Reading side-chain changes in a minibinder against MraZ

The starting design is a 65-residue minibinder whose two helices lie against MraZ, a bacterial transcriptional regulator.

Target: MFLGEYRHSIDAKGRLAIPARFRAELEGGLVITRGLDPCLHIYPKAQWEPLAEKLSNLPVSEPAVRALRRNFFTGAFACEMDKQGRVLIPPALRQYAGLDGDVVIAGLNTYIEVWSAVRWEQELPRFEAGASSLAEQLSNLGIVF

Starting design: SKAVKDHIIAMIGKMIYRTLEKIVSLLLKLKAGKDVKKTIKQIQEASQDLQDLIKLAKRIAAEPN

Here is the predicted structure of the unmutated complex.
Amino acid sequence: MFLGEYRHSIDAKGRLAIPARFRAELEGGLVITRGLDPCLHIYPKAQWEPLAEKLSNLPVSEPAVRALRRNFFTGAFACEMDKQGRVLIPPALRQYAGLDGDVVIAGLNTYIEVWSAVRWEQELPRFEAGASSLAEQLSNLGIVF
Amino acid sequence: SKAVKDHIIAMIGKMIYRTLEKIVSLLLKLKAGKDVKKTIKQIQEASQDLQDLIKLAKRIAAEPN
Repeated sequence: MFLGEYRHSIDAKGRLAIPARFRAELEGGLVITRGLDPCLHIYPKAQWEPLAEKLSNLPVSEPAVRALRRNFFTGAFACEMDKQGRVLIPPALRQYAGLDGDVVIAGLNTYIEVWSAVRWEQELPRFEAGASSLAEQLSNLGIVF
Repeated sequence: SKAVKDHIIAMIGKMIYRTLEKIVSLLLKLKAGKDVKKTIKQIQEASQDLQDLIKLAKRIAAEPN
């Protein structure tokens, strides 16, 4: 269970401290991947395995399956925390997410997102505007929350 | 599981979006009149990639949870 928002920084070698509250669930190993947004995902092994298994069982004879697997697996890295609870984020993933200094580590219950602080601040207005617009549209259709 | 299916469909959706961006970029290149024959071939290939991704998303969405 990963909840809340934490602010940290990534050092020059690409090491990032995992919030202490998140470490127990990651003790068995973790996988860092490209996110669906311009961020990173961190999965506990138990959350990674069903997803990886589903993708691995798709028929590789199909070009779209190969493209999907290539996109997913080449951006995925199995990692372990060091004794200080830090993970080393590979350079390719740091480039993908724009990680260079200040980062936000956000809990999404079953997995973790890692954002550059700049990109996170750009996304907050979109989250708030989108939620407000959706609630307004549903209210106009007579659906009350 | 439904959560796994939804995640994979979201991944395919992102790949579809990127393929559409590529097609738009290629259409702009075609309008500029440079490398027309090569550009048309690239558009045809990207269109096929797009169709293949849509079919895959539909198949996964149709699977039992």

In helix 1, binder V4, I8 and M11 cover a largely nonpolar patch that includes target L36, L51, L55, L68 and F72. Helix 2 rests against target L58, A64 and V65, with salt bridges nearby. All structures here are modeled, so every binding effect is a prediction. Each variant alters the parent sequence, the best design so far, and is compared with it.

1. Problem: What happens with L56F in helix 2 and E63I in the loop beyond it? Solution: Predicted binding is greatly reduced. In the parent, L56 sits against target A64 and V65, and E63 pairs with target K54. Added bulk or the lost charge could be responsible, but the variant cannot be placed reliably.

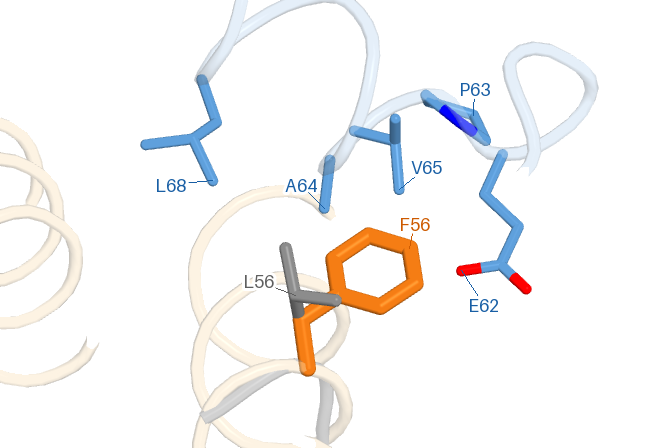
L56F overlaid on the earlier pose near target A64 and V65, with the old side chain gray, the new one orange and target residues blue. The close-ups each come from a single predicted structure, whose polar contacts are dashed; the description keeps to bonds found in a majority of the models.

2. Problem: How does D52N, in helix 2, fare? Solution: The predicted effect is positive, and this becomes the parent sequence. Aspartate grazes target A64, and asparagine grazes both P63 and A64. Such faint contacts explain little, though shedding a negative charge near target E62 may help.

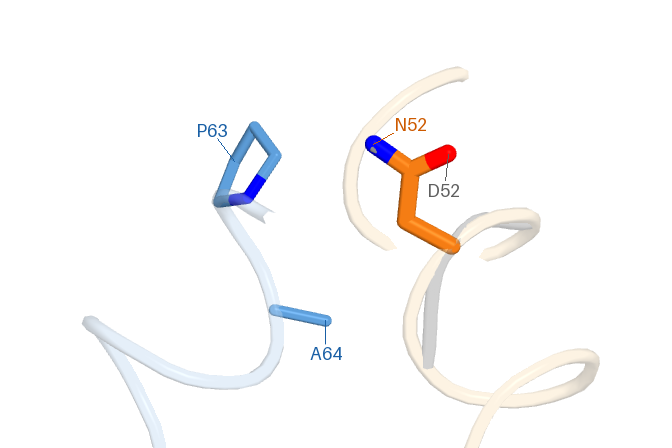
D52N by target P63 and A64, with the old binder overlaid on the new pose.

3. Problem: What do I8V, I9F and K14A do in helix 1? Solution: They give a poorer predicted binder. The shorter V8 keeps target L55 but loses K54, and A14 cannot make lysine's hydrogen bond to the target L36 backbone. Position 9 has no lasting contact either way. Trimming either contacting side chain could account for the loss.

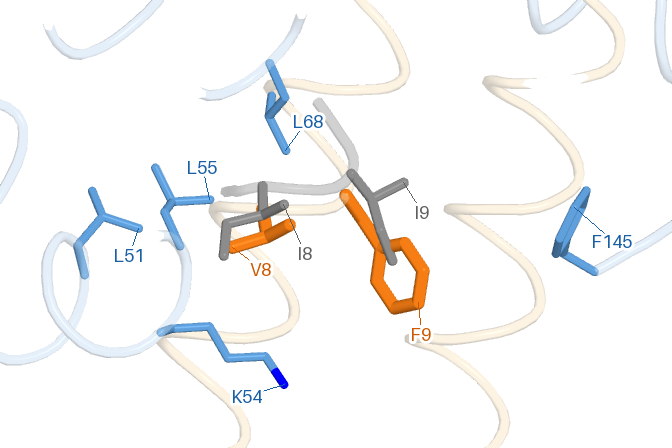
I8V and I9F with target L51, K54, L55, L68 and F145.

4. Problem: What comes of combining I8W in helix 1 with Q51K and L53W in helix 2? Solution: Predicted binding is essentially unchanged, so the parent stays. W8 adds packing with target L51, L68 and F72 and a hydrogen bond to the L51 backbone. W53 covers target A64, A67 and L68, where leucine only brushed A64, while binder position 51 stays clear. However, the binder shifts, H7 loses its hydrogen bond to target Y43, and M11 leaves target L68 and F72, so gains and losses may cancel.

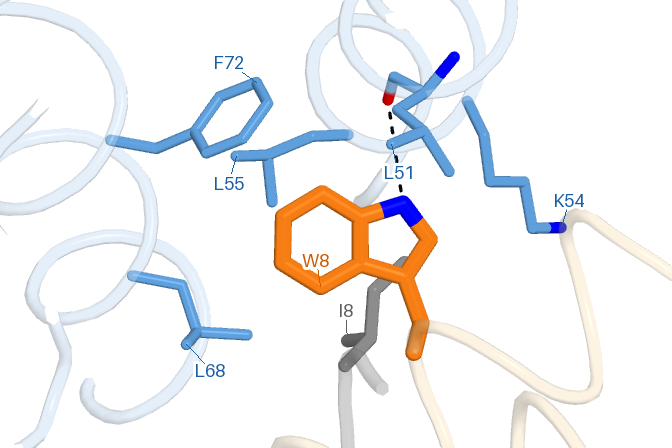
I8W among target L51, K54, L55, L68 and F72.

5. Problem: How does helix 1 respond to V4M, K14H and Y17F? Solution: The result is a large predicted loss. Yet M4 still meets target P50, L51 and K54, H14 keeps the hydrogen bond to target L36, and F17 still touches target L134. The contacts leave this unexplained.

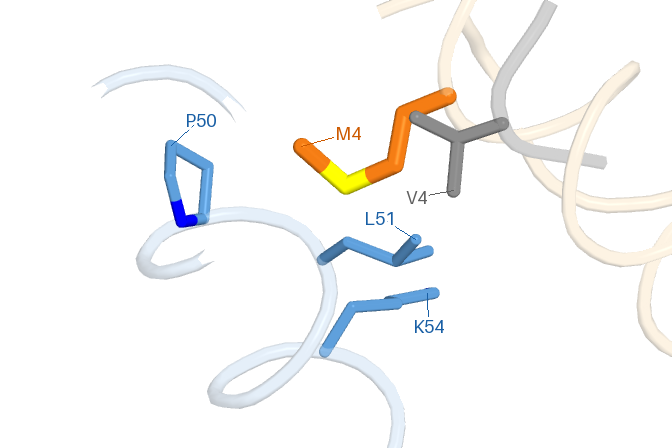
V4M beside target P50, L51 and K54.

6. Problem: What if I8W is paired with L28K, farther along helix 1? Solution: The pair is predicted to be very harmful. W8 again reaches target L68 and F72, while binder H7 loses its bond to target Y43. Neither leucine nor lysine at position 28 holds a contact, so suspicion falls on the tryptophan.

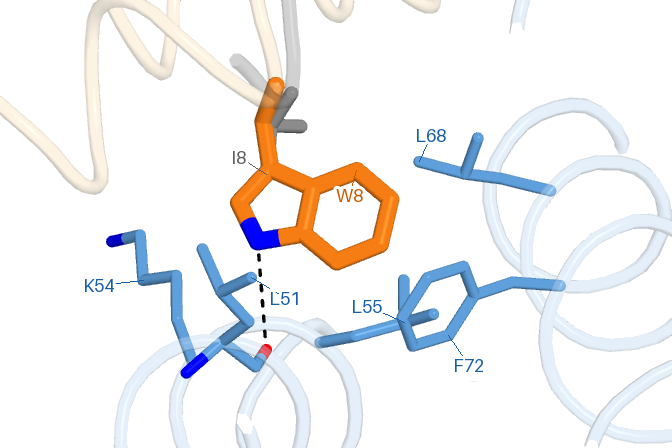
I8W with target L51, K54, L55, L68 and F72.

7. Problem: What does I8W do alone? Solution: Predicted binding drops sharply. W8 takes over target L68 and F72 from binder M11, and the H7 hydrogen bond disappears. A new salt bridge between binder R18 and target D37 does not compensate. The large ring seems to displace useful neighbors in this parent.

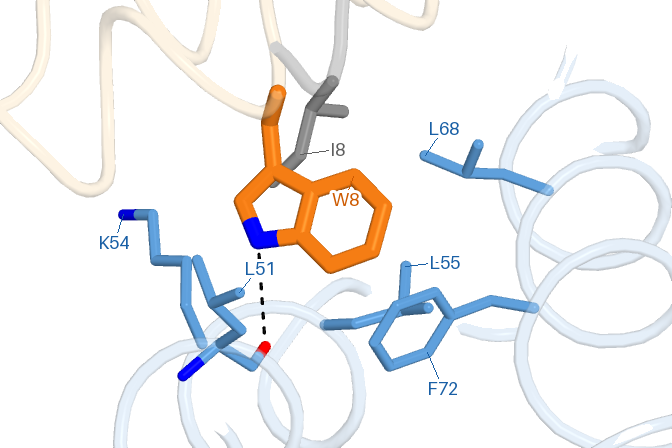
I8W near target L51, L55, L68 and F72.

8. Problem: What follows from K14V in helix 1 and I54T in helix 2? Solution: The predicted effect is negative. V14 still touches target L36 but, like alanine, cannot hydrogen-bond to its backbone. Binder position 54 stays off the target, although threonine there could weaken the helix.

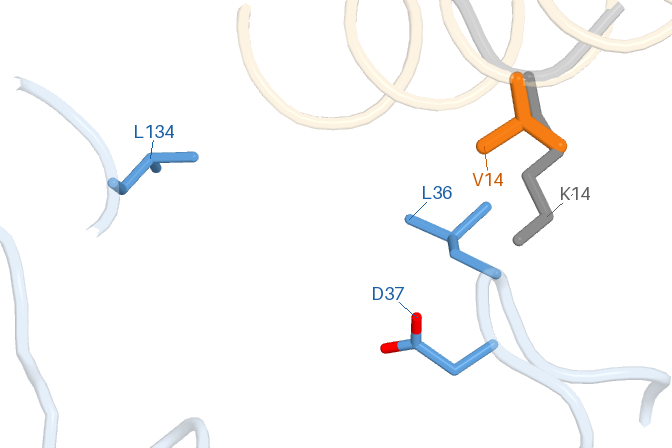
K14V with target L36, D37 and L134.

9. Problem: How do M15F, Y17F and L20F fare in helix 1? Solution: This variant is a poorer predicted binder. F15 trades target A67 for L36, F17 moves from target L134 to Q137, and F20 loses leucine's light touch on target L138. The rigid rings may fit less well, but none is tested alone.

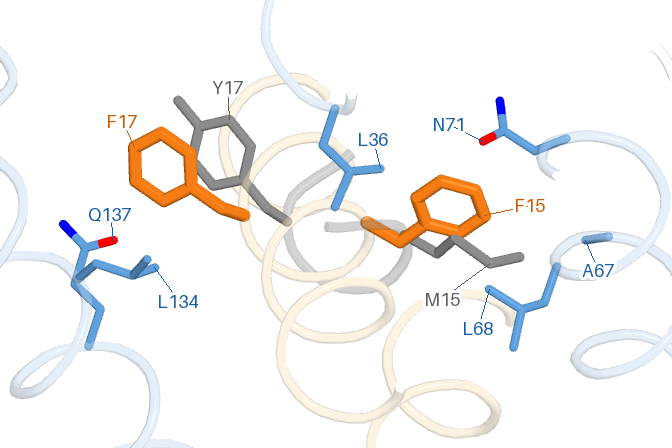
M15F and Y17F with target L36, A67, L68, N71, L134 and Q137.

10. Problem: What about I8W with Q51K? Solution: Predicted binding is reduced. W8 packs as before, binder H7 and M11 lose target Y43 and F72 respectively, and K51 makes no stable contact. Variant 4 differs only by L53W and breaks even, suggesting that W53 helps in this setting.

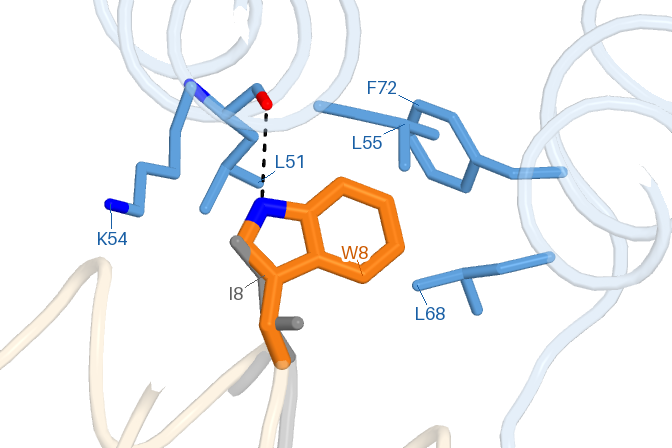
I8W against target L51, K54, L55, L68 and F72.

11. Problem: What happens when I8W and L53W are joined by G13Q in helix 1? Solution: Together they bring a predicted gain and form the new parent sequence. Both tryptophans reach target L68, plausibly sharing one nonpolar surface, though binder H7 and M11 again give up contacts. Binder N52 now rests on target P63, and binder R59 on target P59. Q13 has no persistent contact, but replacing glycine may steady the helix.

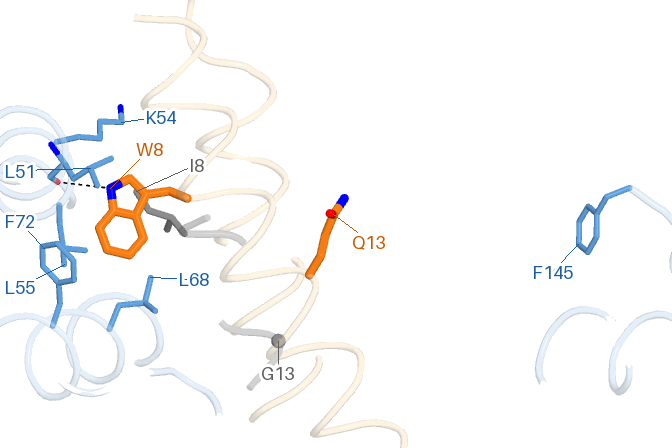
I8W and G13Q with target L51, K54, L55, L68, F72 and F145.

12. Problem: What do V4L, M11L and E21Q do in helix 1? Solution: They make a far poorer predicted binder. In the parent, V4 nestles against target P50, L51 and K54, M11 touches target L36, and E21 pairs with target R126. Neutral glutamine cannot keep that salt bridge, but with no dependable pose the cause remains uncertain.

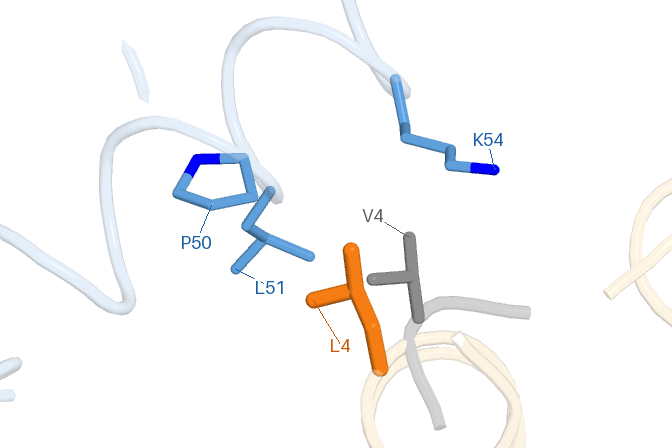
V4L by target P50, L51 and K54.

13. Problem: How does the parent take W8I and W53E, one in each helix? Solution: The pair is predicted to be harmful. I8 lets binder H7 and M11 recover their earlier contacts, but no longer reaches target L68 or F72. E53 only skims target A64, and its charge probably suits this nonpolar surface poorly. Binder K14 also loses a salt bridge to target D37.

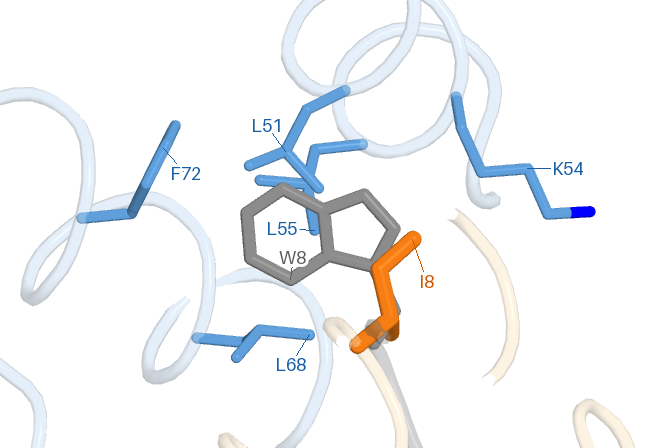
W8I among target L51, K54, L55, L68 and F72.

14. Problem: What is the effect of H7Y in helix 1 with N52L in helix 2? Solution: The outcome is a predicted loss. The larger Y7 leaves target Y43 and Y111 for L36 and F72, while L52 keeps target P63. The binder shifts, possibly to accommodate tyrosine, and its M15 and I60 lose target L36 and L58 respectively.

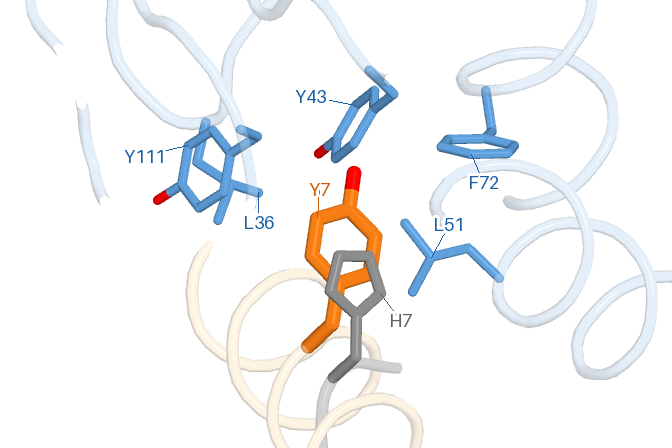
H7Y with target L36, Y43, L51, F72 and Y111.

15. Problem: What if M11L and E21Q accompany R59P in helix 2? Solution: The predicted effect is strongly negative. L11 keeps target L36, but Q21 loses the salt bridge to target R126. Proline gives up arginine's contacts with target P59 and E62 and may distort the helix. Variant 12 shares M11L and E21Q, so the proline need not be the only cause.

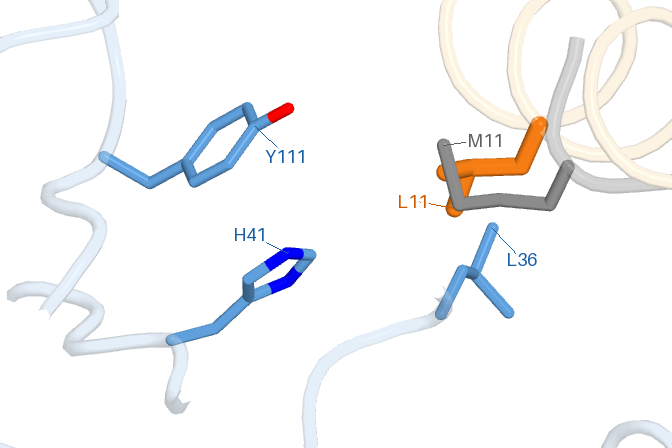
M11L near target L36, H41 and Y111.

16. Problem: How do L28K in helix 1 and A57L in helix 2 fare? Solution: Predicted binding is improved, and both changes are kept. Where leucine held no contact, K28 hydrogen-bonds to target Q137 and lies against L141, and binder Y17 gains target G130 and A131. L57 stays off the target but might brace the binder. K28 makes no such contacts in variant 6, so context appears to matter.

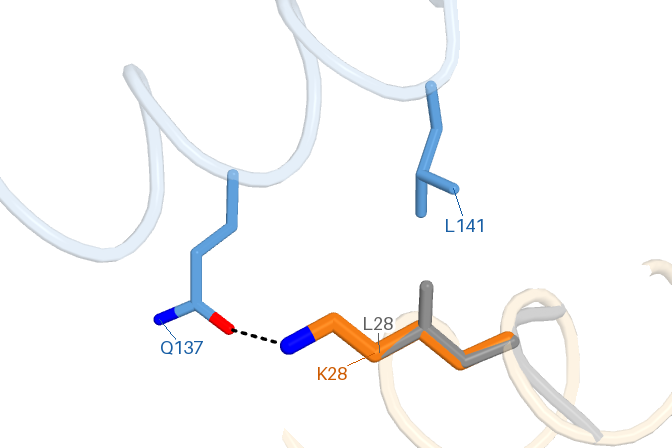
L28K by target Q137 and L141, with the old binder overlaid on the new pose.

Variant 16 is the best design, a far better predicted binder than the start, with a confidently modeled interface. It carries I8W, G13Q, L28K, D52N, L53W and A57L.

Final design: SKAVKDHWIAMIQKMIYRTLEKIVSLLKKLKAGKDVKKTIKQIQEASQDLQNWIKLLKRIAAEPN

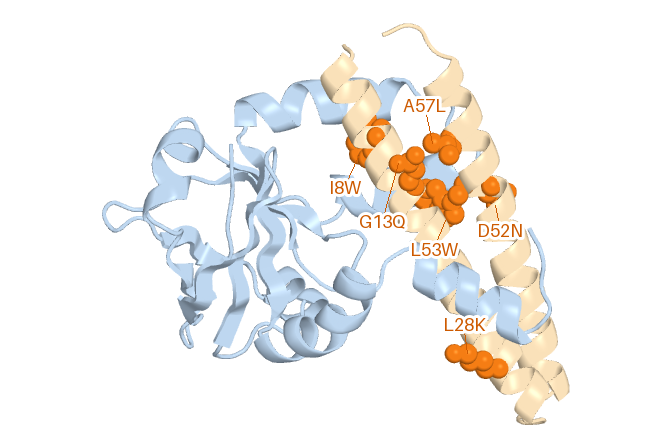
The final complex, with the target pale blue, the binder pale orange and the changed side chains as orange spheres.

The predictions favor covering the target's nonpolar surface around L51, L55, A64, L68 and F72 with binder W8 and W53 together, supported by Q13. Compact V4, H7, flexible M11 and M15, and aliphatic L56 and I60 surround them, with neutral asparagine at position 52. Farther along helix 1, Y17, L20, V24, L27 and K28 cover the target stretch from G130 to I143.

The favored design also matches charges: binder K14 and R18 with target D37, binder E21 with target R126, binder R59 with target E62, and binder E63 with target K54. The models argue against W8 without W53, and against combinations that remove these charges, put glutamate at position 53 or enlarge positions 4, 7 or 56, although most of those changes are never tested singly.